The target was a DUF2605 domain-containing protein from Cyanophyceae, possibly a single domain of it. Its site was mostly helical, with aromatic and small residues bordered by charged ones and a loop to one side.

Target sequence: MSKAKLLREILGPLLEDYRYWFERSRRFLQEETLEFISPEAQQALLERVLAAQAELQAAEALYQLSDNEVGVDPALMAKWHRLLMECAELGRRFRQIHPSSDSSDP

Starting antibody Fv: VH: QVQLVQSGAEVKKPGASVKVSCKASGYTFTDYDMNWVRQAPRQGLEWMGMIIPDNGETRYAQKFKDRVTMTRDTSTSTVYMELSSLRSEDTAVYYCARLASNVFSTDNRDYWGQGTLVTVSS VL: DIVMTQTPLSLSVTPGQPASISCRSSESNPLQELFRLLYWYLHKPGQPPQLLIYLTSDRASGVPDRFSGSGSGTDFTLKISRVEAEDVGVYYCMQQLHGPFTFGGGTKVEIK

In silico complex, binder last:
Amino acid sequence: MSKAKLLREILGPLLEDYRYWFERSRRFLQEETLEFISPEAQQALLERVLAAQAELQAAEALYQLSDNEVGVDPALMAKWHRLLMECAELGRRFRQIHPSSDSSDP
Amino acid sequence: QVQLVQSGAEVKKPGASVKVSCKASGYTFTDYDMNWVRQAPRQGLEWMGMIIPDNGETRYAQKFKDRVTMTRDTSTSTVYMELSSLRSEDTAVYYCARLASNVFSTDNRDYWGQGTLVTVSS
Amino acid sequence: DIVMTQTPLSLSVTPGQPASISCRSSESNPLQELFRLLYWYLHKPGQPPQLLIYLTSDRASGVPDRFSGSGSGTDFTLKISRVEAEDVGVYYCMQQLHGPFTFGGGTKVEIK
Repeated sequence: MSKAKLLREILGPLLEDYRYWFERSRRFLQEETLEFISPEAQQALLERVLAAQAELQAAEALYQLSDNEVGVDPALMAKWHRLLMECAELGRRFRQIHPSSDSSDP
Repeated sequence: QVQLVQSGAEVKKPGASVKVSCKASGYTFTDYDMNWVRQAPRQGLEWMGMIIPDNGETRYAQKFKDRVTMTRDTSTSTVYMELSSLRSEDTAVYYCARLASNVFSTDNRDYWGQGTLVTVSS
Repeated sequence: DIVMTQTPLSLSVTPGQPASISCRSSESNPLQELFRLLYWYLHKPGQPPQLLIYLTSDRASGVPDRFSGSGSGTDFTLKISRVEAEDVGVYYCMQQLHGPFTFGGGTKVEIK
């Protein structure tokens, strides 16, 4: 399997997944009020997500311009992963506090 | 109440196209992804793709990417799925669905359309 | 595409007895542990699919507590602690983490 084919089969789909989940995280942080953290902490996290989206957009552009031959720095991927971990944890906590449509629906 | 209402059954010849509509009501249309799933006779469920109504972005299953087009009309809260170059194996019931989404959502249920039978016969 | 392999393909159960259905993904995904996007559906003839379990282990609205889901990595399980007549149908797992989303091949559950 060529390097380009391996990157196309593994990295490309993974970048699409990061893009999707950063967009969902951005919408969550912009559209919901998280009463369990300060507004300043929520805004700071949103700004980190926006910065990660810009980093991801640049990485996707380089990947595409190189005809799928340039990968992504593992340290950058680890940073993105940790940021998504923070967002996912806030989502879980938000759901615990707002358990709408729990088993009471017909 | 969330409702997804699909267009009616269709009979098509091989090589034709079909366009199925799914009209959403009872929620903010642009806030949720819309998925398309089909089931051919005696076959399992098959995810075809999805559309993000807010911006129109789509993701398609590889099997369908060259033949499927999903679109939406935000003014009528309607999504469309068009499948071209139909074959007999495309005979199936086609569903639109707003799936119980992700860790960021408080939704704990799906909403499915009633299904649209598309029959492809020579 | 991620292939979701279900076992068994069919299951015949005496009412009141437990049932267990396994679902295995062809590949691991680092985001699975963050988002846990594995779902279980029951599909009965003439009806749309019914969501039973979302986010690997959370029961959907109106689903009785005899249904439970678990798993991590590539291995996931749906358990029915006491099978009832209304549980007859075809069960599907689905991953919604990595596009394209994929269903398992299905497990038909019948009553003996």

All structures, and all verdicts on binding, were computed rather than measured. Binder residues carry H: for the heavy chain or L: for the light chain, and target residues have no prefix. Numbering is sequential along each chain. The reference means the best design so far, initially the starting Fv.

## Design 1: H:Phe104

The edit was H:phenylalanine 104 to tryptophan, in CDR-H3. The original ring sat among Trp21, Arg24, Ser25, Phe28, Cys87, Ala88 and Gly91. The change appeared to leave predicted binding about the same and was not kept. Tryptophan retained most partners, but both it and H:Val103 lost Ala88 and Gly91, suggesting that the extra bulk fitted no better.

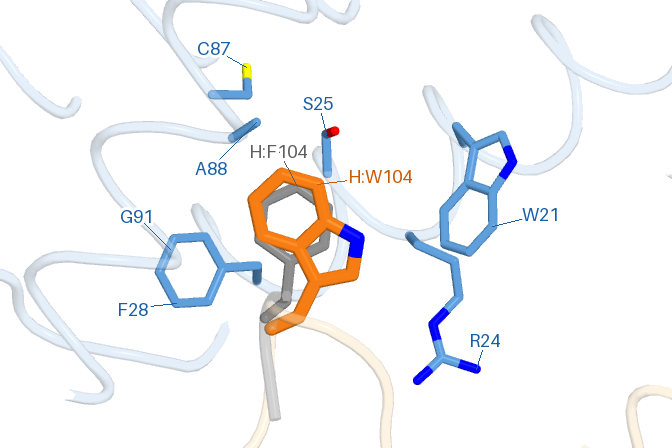
H:phenylalanine 104 (old, gray) to tryptophan (new, orange), with target residues including Trp21 and Phe28 in blue. In every panel, a dashed line is a polar contact in that particular model; the description keeps to bonds found in a majority of the models.

## Design 2: L:Leu55

L:leucine 55 to asparagine altered a CDR-L2 residue that only grazed Arg95. Checked in silico, it looked like a wash, and the reference stood. Asparagine was equally peripheral, which probably made its polarity unimportant.

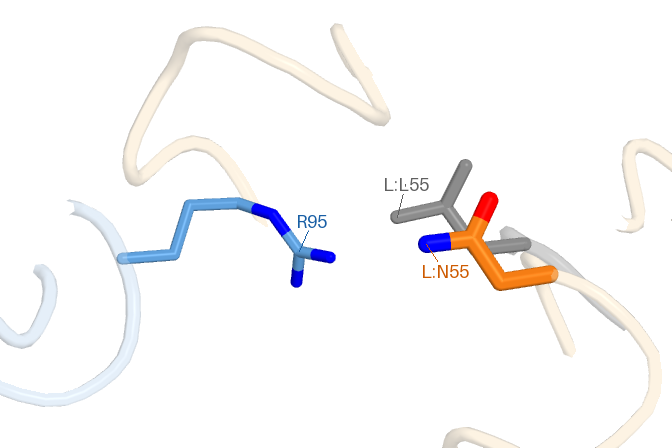
L:leucine 55 to asparagine, near Arg95.

## Design 3: H:Arg59 and H:Thr106

H:arginine 59 to serine came with H:threonine 106 to asparagine. The CDR-H2 arginine had formed a salt bridge with Asp17, while the CDR-H3 threonine lay against Phe94, Arg95 and His98. Afterward, the binder was predicted to hold on about as tightly as the reference, and neither edit was kept. Serine made no lasting contact, whereas asparagine touched His98 and hydrogen-bonded to its backbone. Gains may have offset losses, but the edits were not separated.

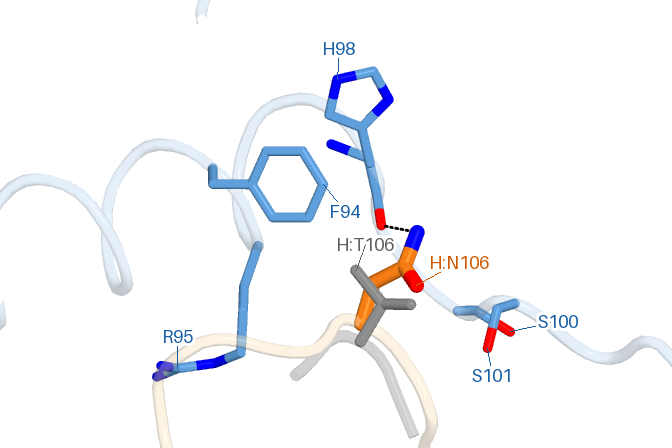
H:threonine 106 to asparagine, with Phe94, Arg95 and His98.

## Design 4: L:His98

L:histidine 98 to valine replaced a CDR-L3 residue that touched Pro13 and hydrogen-bonded to Asp17. Built from the reference, the variant was computed to be neither stronger nor weaker and was set aside. Valine rested against Asp17, Tyr20 and Trp21, perhaps making up for the lost bond with nonpolar contact.

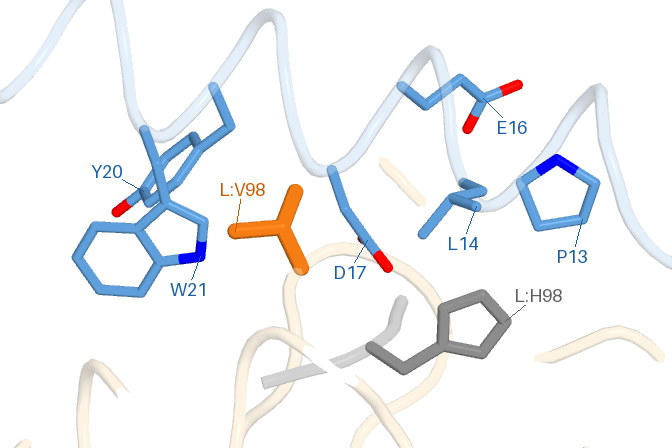
L:histidine 98 to valine, with Pro13, Asp17, Tyr20 and Trp21.

## Design 5: H:Phe104

H:phenylalanine 104 to proline removed the ring lodged among Trp21, Phe28, Cys87 and their neighbors. Following this edit, the binder was expected to bind less tightly, so phenylalanine stayed. The complex could not be modelled reliably. Proline probably left the pocket unfilled and may also have distorted the loop.

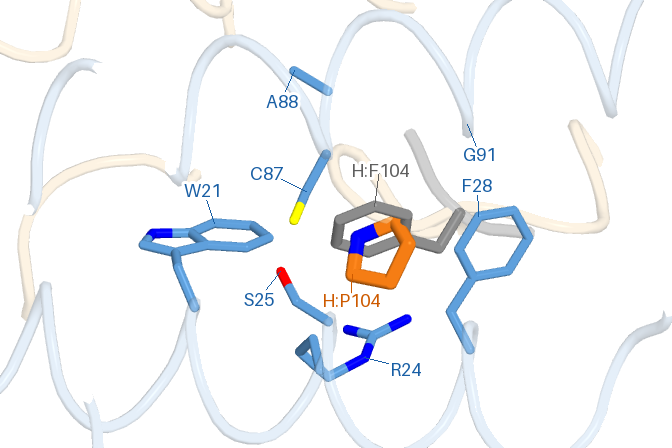
H:phenylalanine 104 to proline, with Trp21, Phe28 and Cys87.

## Design 6: H:Phe104 and L:Leu34

H:phenylalanine 104 to serine, in the same pocket, was paired with L:leucine 34 to tryptophan, where CDR-L1 met His81, Leu84 and Met85. Together they appeared to impair predicted binding severely and were dropped. No trustworthy binding geometry emerged. Serine may have been too small and polar, or tryptophan too bulky, and neither could be blamed alone.

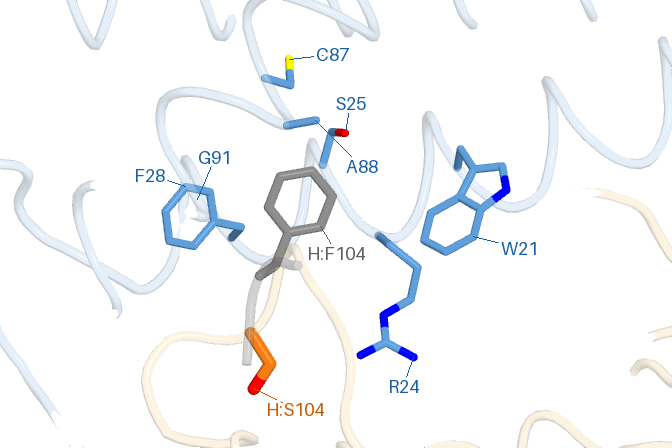
H:phenylalanine 104 to serine, with Trp21, Arg24 and Phe28.

## Design 7: H:Val103

H:valine 103 to tryptophan enlarged a CDR-H3 residue lying on Ala88, Gly91 and Arg92. In silico this looked like an upgrade, and it became the reference. Tryptophan spread across Ala88, Arg92 and Arg95, hydrogen-bonded to the Ala88 backbone and made a backbone hydrogen bond with Arg95. Elsewhere, L:Tyr54 gained a bond to Ser100. The indole likely suited this surface because it can both lie along arginine side chains and donate a hydrogen bond.

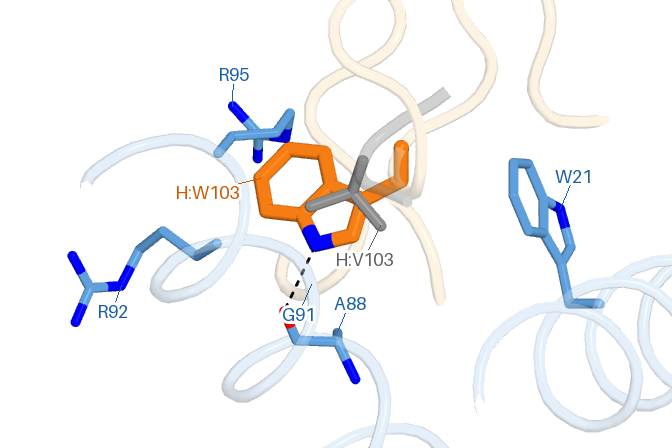
H:valine 103 to tryptophan, with Ala88, Arg92 and Arg95.

## Design 8: H:Asp33

H:aspartate 33 to phenylalanine removed a CDR-H1 salt bridge with Arg24. After the edit, the modelled binder held on more loosely than the reference, so aspartate stayed. The ring contacted Tyr20, Arg24 and Arg27, but that packing apparently could not replace a complementary charge beside these arginines.

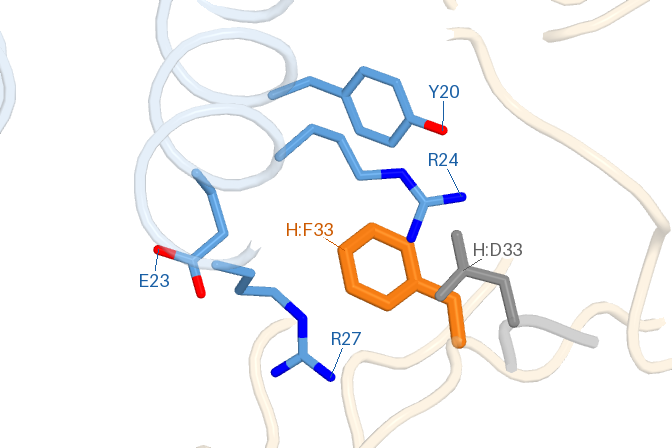
H:aspartate 33 to phenylalanine, with Tyr20, Arg24 and Arg27.

## Design 9: H:Trp103 and H:Asn108

CDR-H3 received H:tryptophan 103 to proline and H:asparagine 108 to aspartate. Tryptophan had covered Ala88, Arg92 and Arg95, and asparagine had touched Ser100. Following both edits, weaker binding was predicted, and neither was kept. Proline touched Trp21 and preserved the backbone bond to Arg95 but gave up the indole's contacts, while aspartate hydrogen-bonded to Ser100. Losing the indole was a plausible cause, though its effect was not isolated.

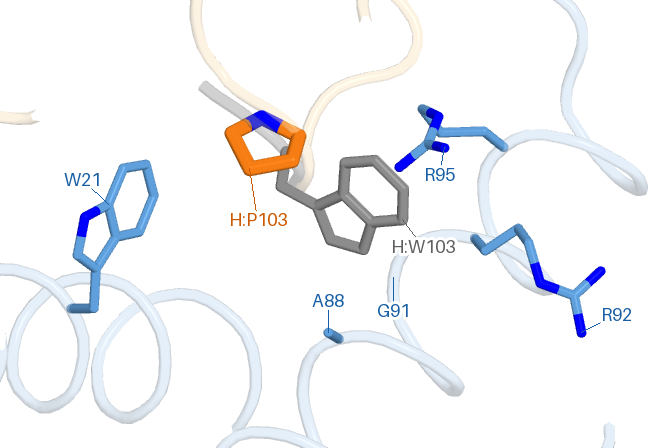
H:tryptophan 103 to proline, with Trp21, Ala88 and Arg95.

## Design 10: H:Asp31

H:aspartate 31 to arginine reversed the charge of a CDR-H1 residue that made a backbone hydrogen bond with Arg27. The variant was predicted to be neither stronger nor weaker than the reference and was not adopted. Arginine merely brushed Arg27 and Glu32, suggesting a tolerant position at the rim.

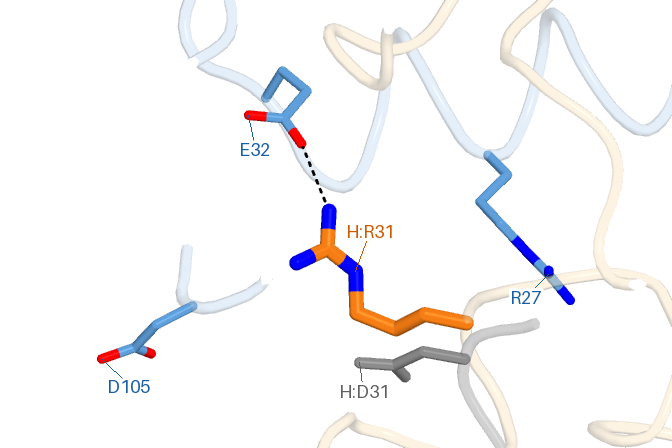
H:aspartate 31 to arginine, with Arg27 and Glu32.

## Design 11: H:Arg98

H:arginine 98 to histidine changed the base of CDR-H3, where arginine hydrogen-bonded to the target's Ser103. It appeared to have no real effect on computed binding, and arginine stayed. Histidine made no persistent target contact, so the Ser103 bond seemed dispensable.

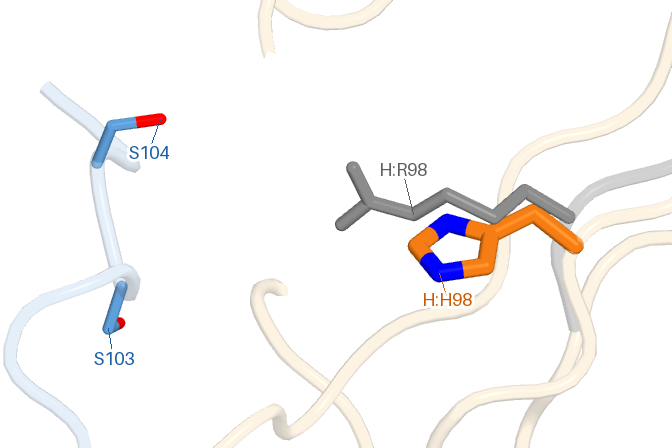
H:arginine 98 to histidine, near the target's Ser103 and Ser104.

## Design 12: H:Tyr27

H:tyrosine 27 to glutamate altered a CDR-H1 residue with no stable target partner. The computational check suggested a wash, leaving the reference unchanged. Glutamate found no partner either, probably because this position lay outside the working interface.

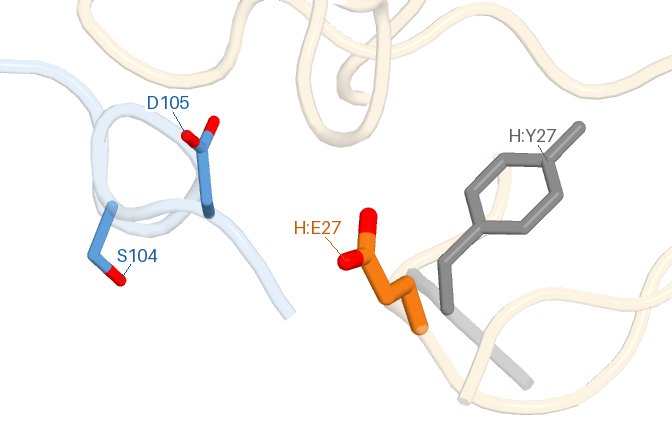
H:tyrosine 27 to glutamate, with the target's Ser104 and Asp105.

## Design 13: H:Arg98

H:arginine 98 to tyrosine again replaced the residue bonded to Ser103. Afterward, the binder was predicted to hold the target more loosely, and the edit was discarded. Tyrosine did not engage the target, while L:Leu34 lost Leu84 and L:Phe35 lost Trp21. Since histidine had shed the Ser103 bond without penalty, a likelier explanation was that the larger ring disturbed the neighboring loops.

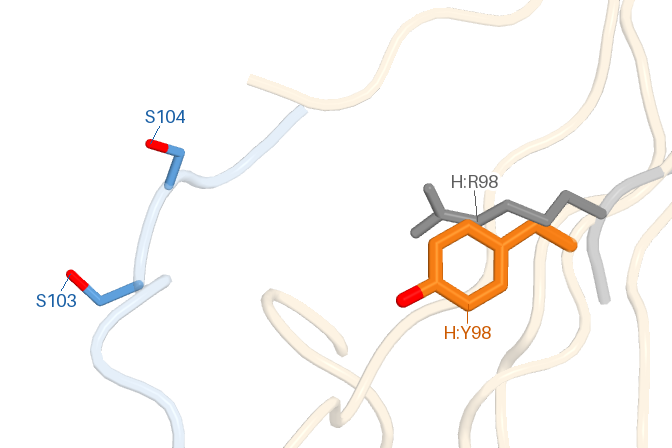
H:arginine 98 to tyrosine, near the target's Ser103 and Ser104.

## Design 14: H:Phe104

H:phenylalanine 104 to tryptophan recurred, now beside H:Trp103. Phenylalanine had contacted Trp21, Arg24, Ser25, Phe28, Cys87 and Gly91. This variant was computed to be the weaker binder and was dropped. The new ring left Trp21, Ser25 and Cys87 and reached Glu32 and Phe94, while H:Trp103 picked up Arg24 and Ser25. The same edit had been neutral beside valine, so adjacent tryptophans probably crowded each other.

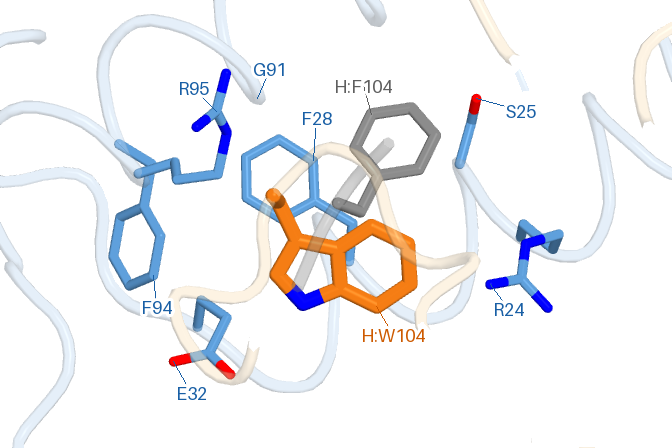
H:phenylalanine 104 to tryptophan, with Phe28, Glu32 and Phe94.

## Design 15: L:Gln96

L:glutamine 96 to phenylalanine changed a CDR-L3 residue that scarcely reached Trp21. Following the edit, the binder was expected to bind more tightly, and it became the reference. The ring settled against Tyr20 and Trp21. This aromatic packing probably outweighed the hydrogen bonds lost between L:His98 and Asp17 and between L:Tyr54 and Ser100.

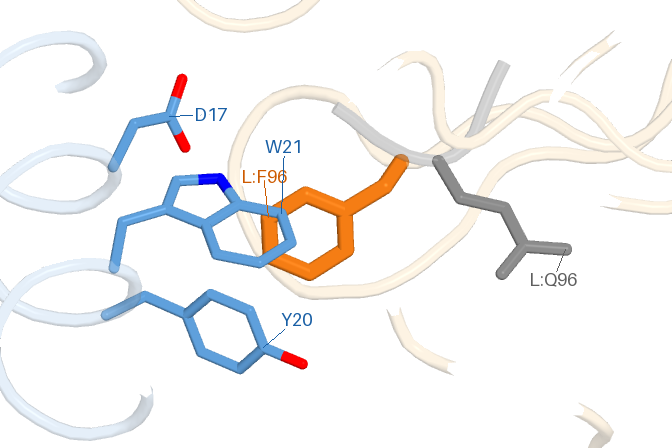
L:glutamine 96 to phenylalanine, with Asp17, Tyr20 and Trp21.

## Design 16: L:Leu34

L:leucine 34 to lysine put a charge where leucine had nestled against His81, Leu84 and Met85. It appeared to impair predicted binding greatly, so leucine stayed. Lysine kept only His81, and H:Trp103 lost its Ala88 hydrogen bond and its packing against Arg95. The largely nonpolar patch likely could not accommodate a charge, with effects reaching CDR-H3.

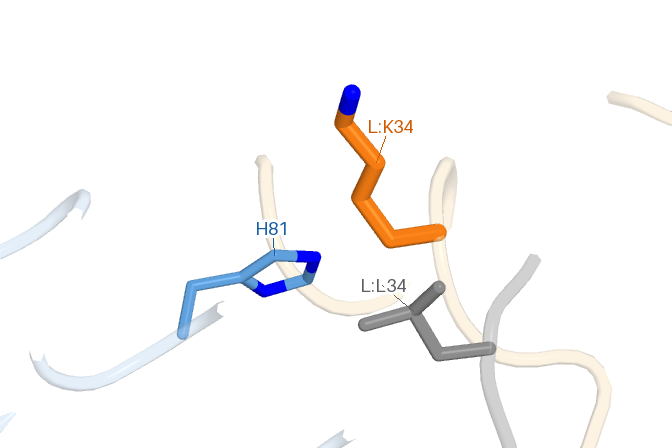
L:leucine 34 to lysine beside His81, with the old binder laid onto the new pose.

## Design 17: L:Leu55 and L:His98

L:leucine 55 to glutamine accompanied L:histidine 98 to asparagine. Leucine had skimmed Arg95, and histidine by now touched only Pro13. Checked in silico, the pair looked like an upgrade and became the reference. Glutamine remained marginal, while asparagine kept Pro13 and added a backbone hydrogen bond with Asp17. That bond may have helped, but neither edit was tested alone.

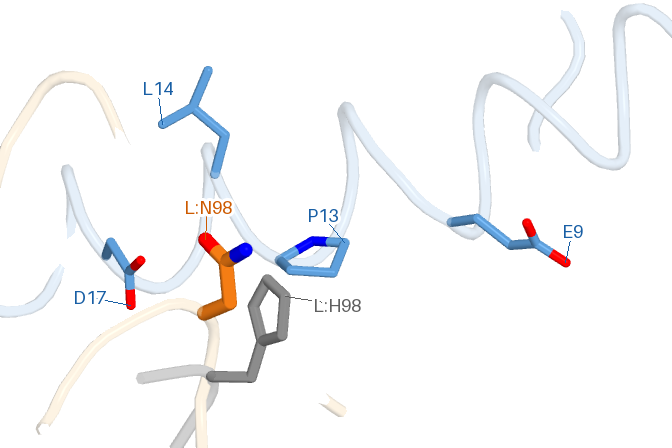
L:histidine 98 to asparagine, with Pro13 and Asp17.

## Design 18: L:Gln32

L:glutamine 32 to lysine changed a CDR-L1 residue that made no sustained target contact. After the edit, the modelled binder held on more loosely than the reference, so glutamine stayed. Lysine also lacked a partner, and the contacts did not explain the loss.

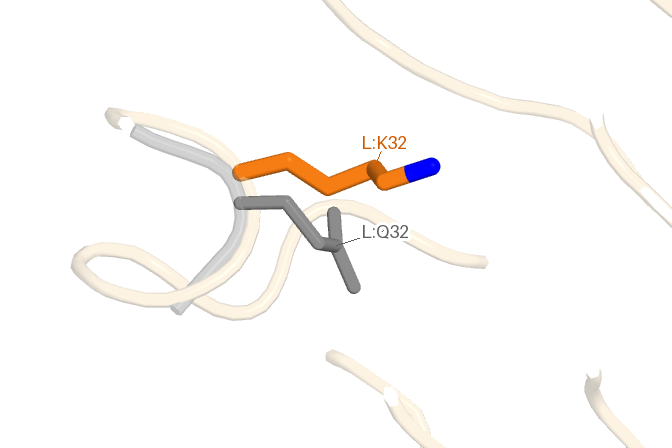
L:glutamine 32 to lysine, with no target residue close enough to show.

## The final design and the target's preferences

Design 17 was the best overall, with predicted binding far better than that of the starting Fv. It carried H:valine 103 to tryptophan, L:glutamine 96 to phenylalanine, L:leucine 55 to glutamine and L:histidine 98 to asparagine.

Final sequence: VH: QVQLVQSGAEVKKPGASVKVSCKASGYTFTDYDMNWVRQAPRQGLEWMGMIIPDNGETRYAQKFKDRVTMTRDTSTSTVYMELSSLRSEDTAVYYCARLASNWFSTDNRDYWGQGTLVTVSS VL: DIVMTQTPLSLSVTPGQPASISCRSSESNPLQELFRLLYWYLHKPGQPPQLLIYQTSDRASGVPDRFSGSGSGTDFTLKISRVEAEDVGVYYCMQFLNGPFTFGGGTKVEIK

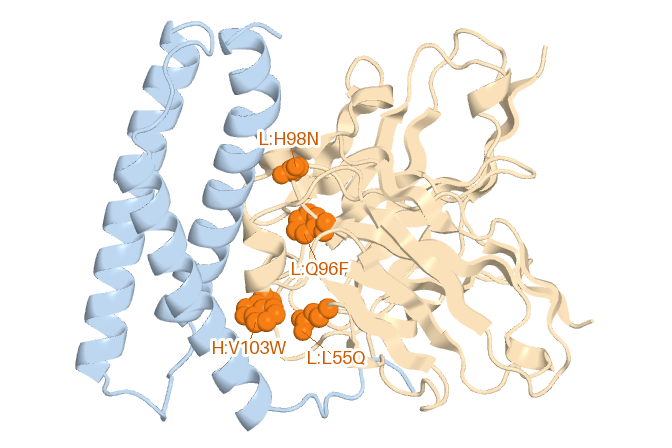
The final complex, with the target pale blue, the binder pale orange and side chains differing from the start as orange spheres.

The predictions favored a closely fitted nonpolar core: phenylalanine at H:104 among Trp21, Phe28 and Cys87, tryptophan at H:103 across Ala88, Arg92 and Arg95, phenylalanine at L:96 against Tyr20 and Trp21, and leucine at L:34 on Leu84 and Met85. Around it they favored aspartate at H:33 facing Arg24, and asparagine at L:98 near Asp17 together with glutamine at L:55. H:27 and H:31 tolerated the charge changes tried.

They disfavored proline at H:104, adjacent tryptophans at H:103 and H:104, phenylalanine at H:33, tyrosine at H:98, and lysine at L:32 or especially L:34. Overall, the predictions favored new aromatic rings where a small or weakly engaged side chain faced the core, provided the existing pocket fit and the Arg24 salt bridge were preserved.